The target is the LPS export ABC transporter periplasmic protein LptC from Chlorobiaceae, possibly a single domain of it: MARVDLTTSGIRHGVVQAAHEAEYRTKNGSEYHLDGGVKLTLFDDNGRATTTITAESAVIHDNQDIEATGSVVVTSTEGTILSTEYVRRSAKDTMIRSDRAVTITMPEEIIRGKGFESDQALKRYRIFRGSGEALIQQ

The starting binder is a nanobody, numbered sequentially along its chain: EVQLVESGGGLVQAGGSLRLSCAASGSTFSLNILRWYRQAPGKQRELVASITPNGSTYYVDSVKGRFTISRDNAENTLYLQMNSLKPEDTAVYYCWDNDVARLGKEYWGQGTQVTVSS

Predicted structure:
Amino acid sequence: MARVDLTTSGIRHGVVQAAHEAEYRTKNGSEYHLDGGVKLTLFDDNGRATTTITAESAVIHDNQDIEATGSVVVTSTEGTILSTEYVRRSAKDTMIRSDRAVTITMPEEIIRGKGFESDQALKRYRIFRGSGEALIQQ
Amino acid sequence: EVQLVESGGGLVQAGGSLRLSCAASGSTFSLNILRWYRQAPGKQRELVASITPNGSTYYVDSVKGRFTISRDNAENTLYLQMNSLKPEDTAVYYCWDNDVARLGKEYWGQGTQVTVSS
């Protein structure tokens, strides 16, 4: 079982766990390829877990962007679940995005679209439908 | 293919209790949000309760404090404990599974009848 801590300036923002890990050198550091089932846990500034992402595989880039692929499930602590085949989390803005089909399930609602953008806690999100953009009310 | 089978319904006096079970097969069960719905005669199907993979729960106001949703991931079974039953709880109760391996496709059980007599 492999474990990668994601830190910025000494503050842990996430933990990635997987059955297998391979490290590849790049010109700016290292890139990590993870497979065999991946779990990413994201933390807020107070160290509380806010979001769990599971997938079949992931890549952690040397800029700490994370791509997760295969049966991707994003679960918030507030009960929102996002299902897709692919997501990219940007280290720069902490947003998660995909251009793939997406389903968001909430306690009372289920919403489908193609493409999305969200904060990592799934508190504010946009779901794109085909060629357009739609604002989804909570 | 996901299949859901409910059981545990029946006839009960007002104030009584029942425990419904939903056995799931072919599902990524432990990763899914799961729900109970109900449909009374002549009414639309309505959400009763939801449970997330993390164990967070949601209940419609009319059942809060009386009903408890739970899951057993080892047995792939969803439960609804129904206490302090009222005649207005009379309905067919349906299990619902939101299969994350199939992009959140919804699956329904066949339903189990709950009848509460006054």

Every structure and outcome here is a computed prediction, untested by experiment.

The binder's S50, in CDR2, rests on target P107 and hydrogen-bonds to its backbone, while N54 grazes target T75 and S76. Would S50D + N54Y, written as the swaps S50->D + N54->Y, outcompete the starting design?

Prediction: No, it would plausibly lose by a wide margin. No reliable pose emerges. Aspartate cannot donate serine's hydrogen bond and may repel target E108, though the bulky tyrosine could also be responsible. The starting design remains the parent, the best so far and the base for new swaps.

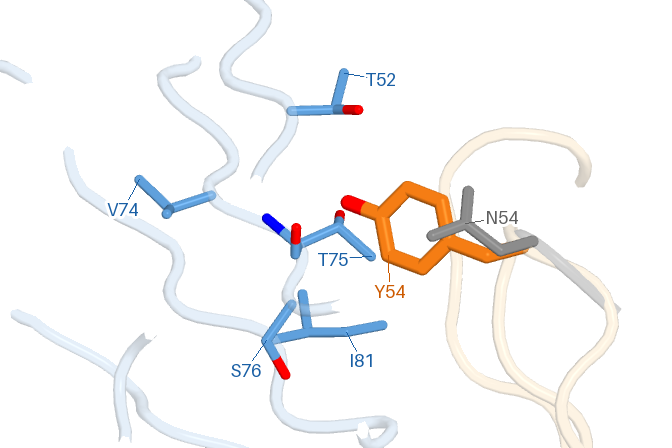
N54->Y laid onto the parent's pose near target T75, S76 and I81, with the old side chain gray, the new one orange and target residues blue. Throughout, dashed lines are the polar contacts of just the one model drawn; the text goes by what most predictions agree on, which may be fewer bonds.

In CDR3, A101 brushes target S71, and the backbone of G104 hydrogen-bonds to target R112. True or false: A101->N + G104->A would favor binding over the parent.

Prediction: False; binding is essentially unaffected, so the parent stays. N101 skims target S71 and V73, while A104 keeps the backbone bond and meets target T103. There seems to be room for a methyl group here.

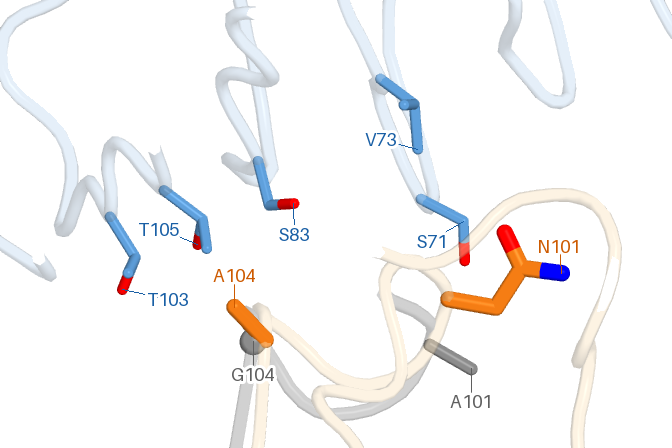
A101->N + G104->A near target S71, V73, T103 and R112's strand neighbor region.

Y58, in CDR2, lies against target E108 and hydrogen-bonds to it. Is Y58->N worth making?

Prediction: Probably not; binding falls, and we keep the parent. The variant cannot be placed with confidence. Asparagine can form hydrogen bonds, but it likely lacks the reach and broad face of an aromatic ring.

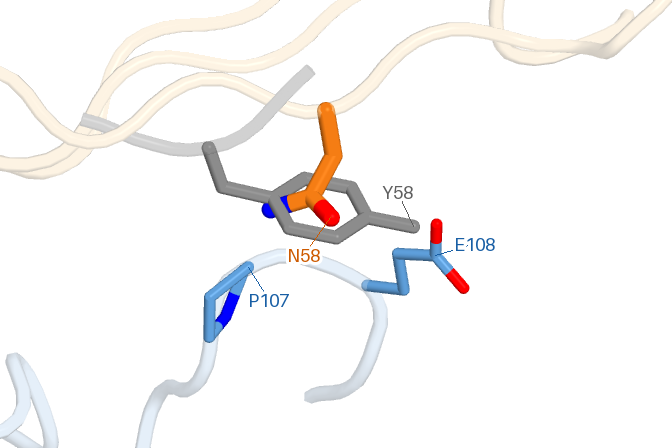
Y58->N beside target P107 and E108.

I33, in CDR1, sits against target I81, T105 and M106. N98, in CDR3, touches and hydrogen-bonds to target T105. Does I33->M + N98->W make the association less stable?

Prediction: Yes, much less stable, and neither swap is kept. There is no dependable pose to inspect. Tryptophan may be too large for a snug polar site, but this pair cannot separate the two effects.

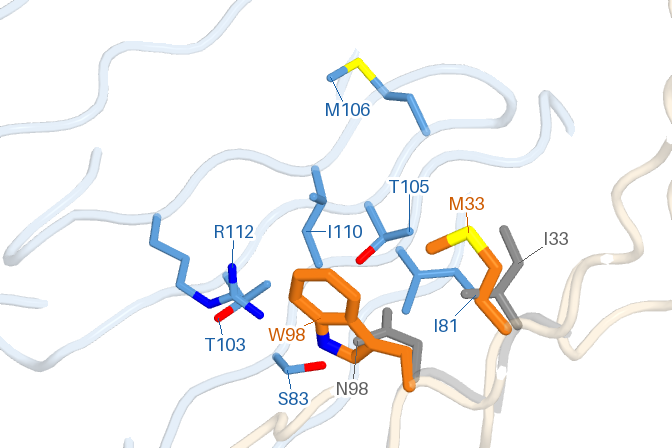
I33->M + N98->W laid onto the parent's pose near target I81, T105 and M106.

Return to the binder's A101, brushing target S71, and G104, bonded through its backbone to target R112. Would dropping A101->T + G104->L from the panel mean missing a better binder?

Prediction: No, drop it; binding declines steeply. The pose becomes uncertain. Leucine may overfill the space that accepted alanine, although the threonine could contribute.

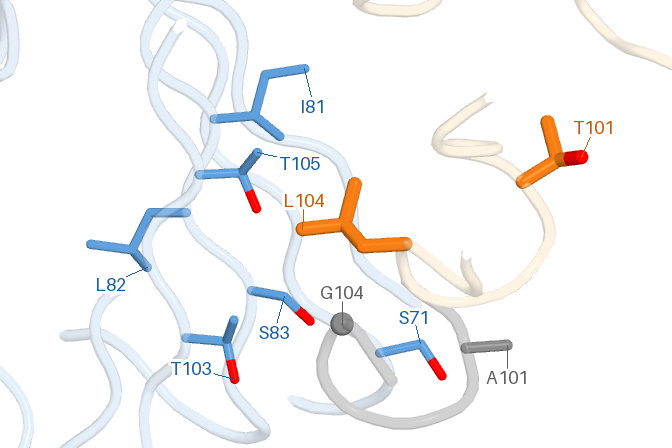
A101->T + G104->L near target S71, T103 and T105.

The parent still has Y58 bonded to target E108 and A101 at the edge of target S71. Would Y58->F + A101->P outcompete it?

Prediction: Yes, plausibly by a wide margin, and this design becomes the parent. F58 stays against target E108 without the hydrogen bond. P101 settles on target V73, and the binder's L103 now reaches target A101. Proline may stiffen CDR3 in a suitable shape, though both swaps arrived together.

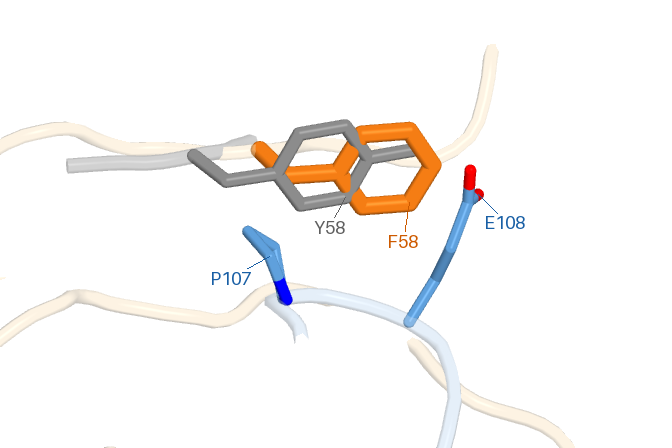
Y58->F beside target P107 and E108.

The binder's R35 hydrogen-bonds to the backbone of target M106, P107 and E109 and leans on E108. N98 bonds to target T105. True or false: R35->N + N98->T would favor binding.

Prediction: False; it strongly disfavors binding, and the parent stands. No convincing pose is found. Asparagine is probably too short to replace arginine's spread of bonds and brings no positive charge to this acidic patch. Threonine may also miss the bond to target T105.

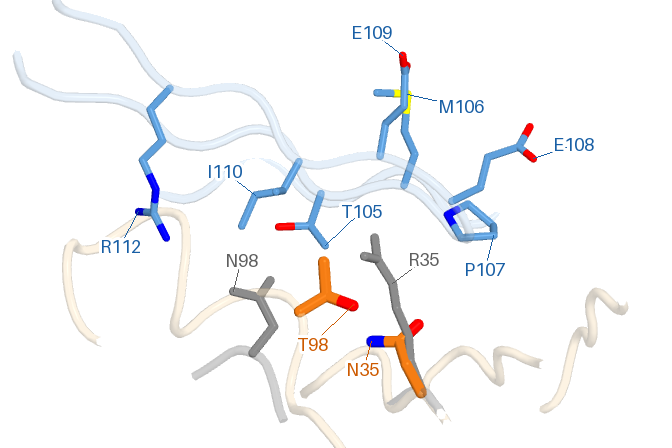
R35->N + N98->T laid onto the parent's pose near target T105, M106, P107 and E109.

L31, in CDR1, only just reaches target I81. Is L31->I worth making?

Prediction: Probably, yes. Binding improves, and I31 joins the parent. It touches target I81 just as lightly, so the contacts do not explain the gain.

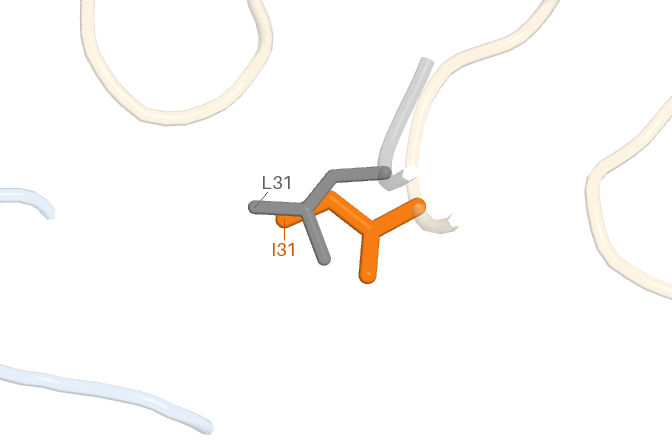
L31->I, with no target residue close enough to draw.

Its neighbor N32 has no lasting contact with the target. Does N32->H make the association less stable?

Prediction: Yes, far less stable, so N32 stays. The variant has no trustworthy pose. With no direct contact to lose, the cause is unclear; a change in CDR1's shape is one possibility.

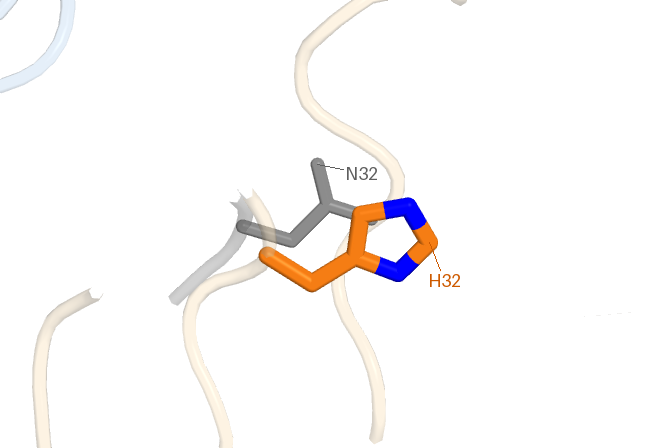
N32->H, with no target residue near enough to show.

The binder's F58 rests on target E108. Would leaving out F58->Y mean missing a better binder?

Prediction: No, it binds about the same, and F58 remains. Tyrosine restores the hydrogen bond to target E108 without evident benefit. The ring seems to matter more than the hydroxyl, which suggests that A101->P supplied most of the earlier gain.

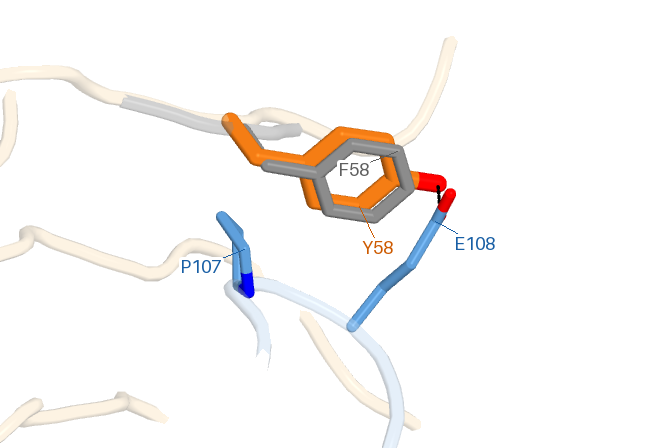
F58->Y beside target P107 and E108.

I33 contacts target I81, T105 and M106. V100, in CDR3, contacts target V73 and I81, and its backbone bonds to target S83. Would I33->M + V100->A outcompete the parent?

Prediction: Yes, plausibly it would, and both swaps carry forward. M33 keeps isoleucine's partners and adds target P107. A100 gives up target I81 but holds V73 and the backbone bond, while the binder's W96 picks up target I110. Flexible methionine may fit this largely nonpolar patch better, or alanine may relieve crowding. Methionine's acceptance here also casts more suspicion on the earlier N98->W.

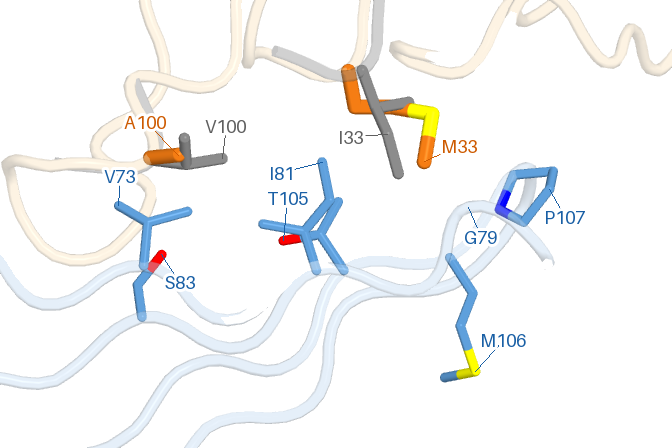
I33->M + V100->A near target V73, I81, M106 and P107.

I31 skims target V73 and I81, and T52, in CDR2, sits on target G79. True or false: I31->P + T52->F would favor binding.

Prediction: False; it heavily disfavors binding, and the parent is unchanged. P31 still grazes target I81, and F52 spreads over target E78, G79, M106 and P107. Yet M33 loses target I81, and R35 no longer leans on target E108. The ring may wedge the surfaces apart, or proline may distort CDR1.

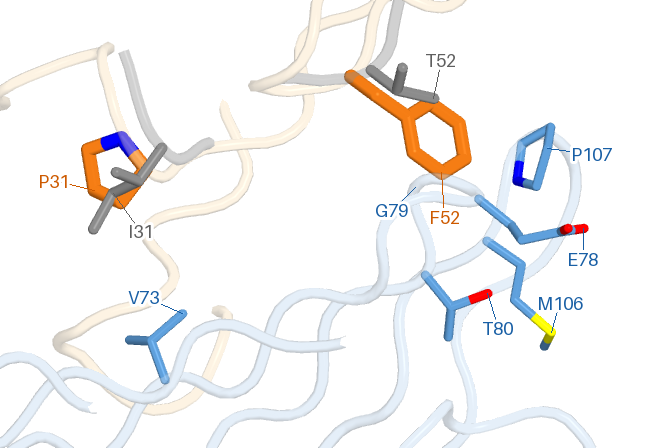
I31->P + T52->F near target V73, E78, G79, M106 and P107.

In the present parent, N32 lightly touches target I81. Is N32->H worth making in this setting?

Prediction: Not for binding; no change is expected, so N32 is retained. H32 touches target I81 just as faintly, while I31 settles on target V73 and W96 leaves target I110. The contacts do not show why this swap was so costly before, but its effect apparently depends on the surrounding residues.

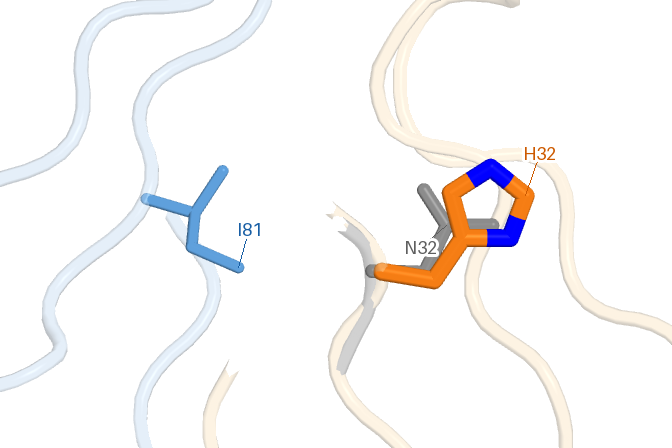
N32->H beside target I81.

P53, in CDR2, presses against target I81. Does P53->I make the association less stable?

Prediction: Yes, considerably less stable, and proline stays. I53 makes no consistent target contact, R35 slips off target E108, and W96 loses target I110. Isoleucine is hydrophobic too, so proline probably contributes by shaping the loop.

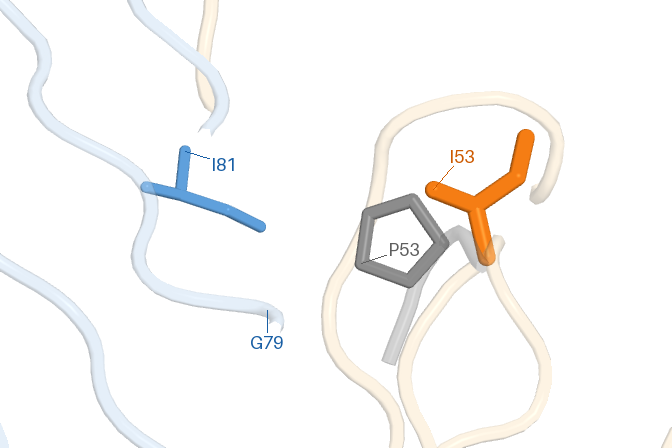
P53->I near target G79 and I81.

N32 grazes target I81, and T52 sits on target G79. Would setting aside N32->H + T52->F mean missing a better binder?

Prediction: No, set it aside; binding drops sharply. H32 still skims target I81, and F52 covers target G79, I81, M106 and P107, but R35 again comes off target E108. Since N32->H alone was neutral on this parent, phenylalanine is the likely cause. A larger footprint need not mean a better fit.

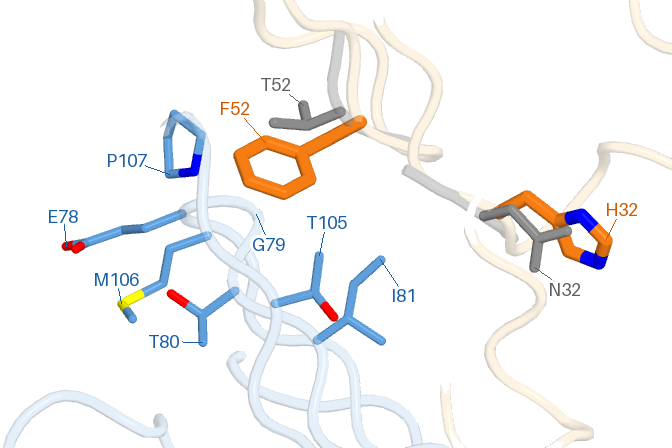
N32->H + T52->F near target G79, I81, M106 and P107.

The best design carries L31->I + I33->M + Y58->F + V100->A + A101->P. It is predicted to bind far better than the start, with a confidently modelled interface: EVQLVESGGGLVQAGGSLRLSCAASGSTFSINMLRWYRQAPGKQRELVASITPNGSTFYVDSVKGRFTISRDNAENTLYLQMNSLKPEDTAVYYCWDNDAPRLGKEYWGQGTQVTVSS

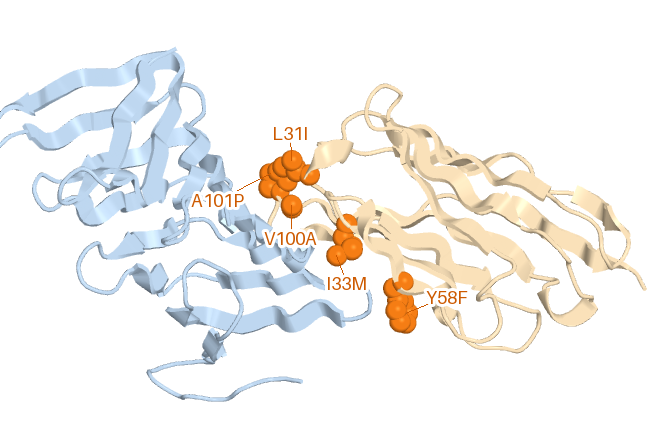
The final complex, with the target pale blue, the binder pale orange and side chains that differ from the start as orange spheres.

So what does this target want? Around its stretch from M106 to E109, the predictions favor a binder with arginine at 35 and serine at 50 to bond to the backbone, and an aromatic ring at 58 against target E108. Near target G79 and I81, they favor methionine at 33, isoleucine at 31, a compact residue at 52 and proline at 53.

In CDR3, they favor asparagine at 98 for target T105, alanine and proline at 100 and 101 over target V73, and glycine or alanine at 104. Binder residues 100, 101, 103 and 104 also supply backbone hydrogen bonds, and the binder's E106 forms a salt bridge with target R112, although 103 and 106 were never varied.

The predictions argue against losing the ring at 58, replacing P53 with isoleucine or putting phenylalanine at 52, and histidine at 32 is unreliable. Less certainly, because these swaps came only in pairs, they discourage shortening R35, acid at 50, proline at 31 and bulk at 54, 98 or 104.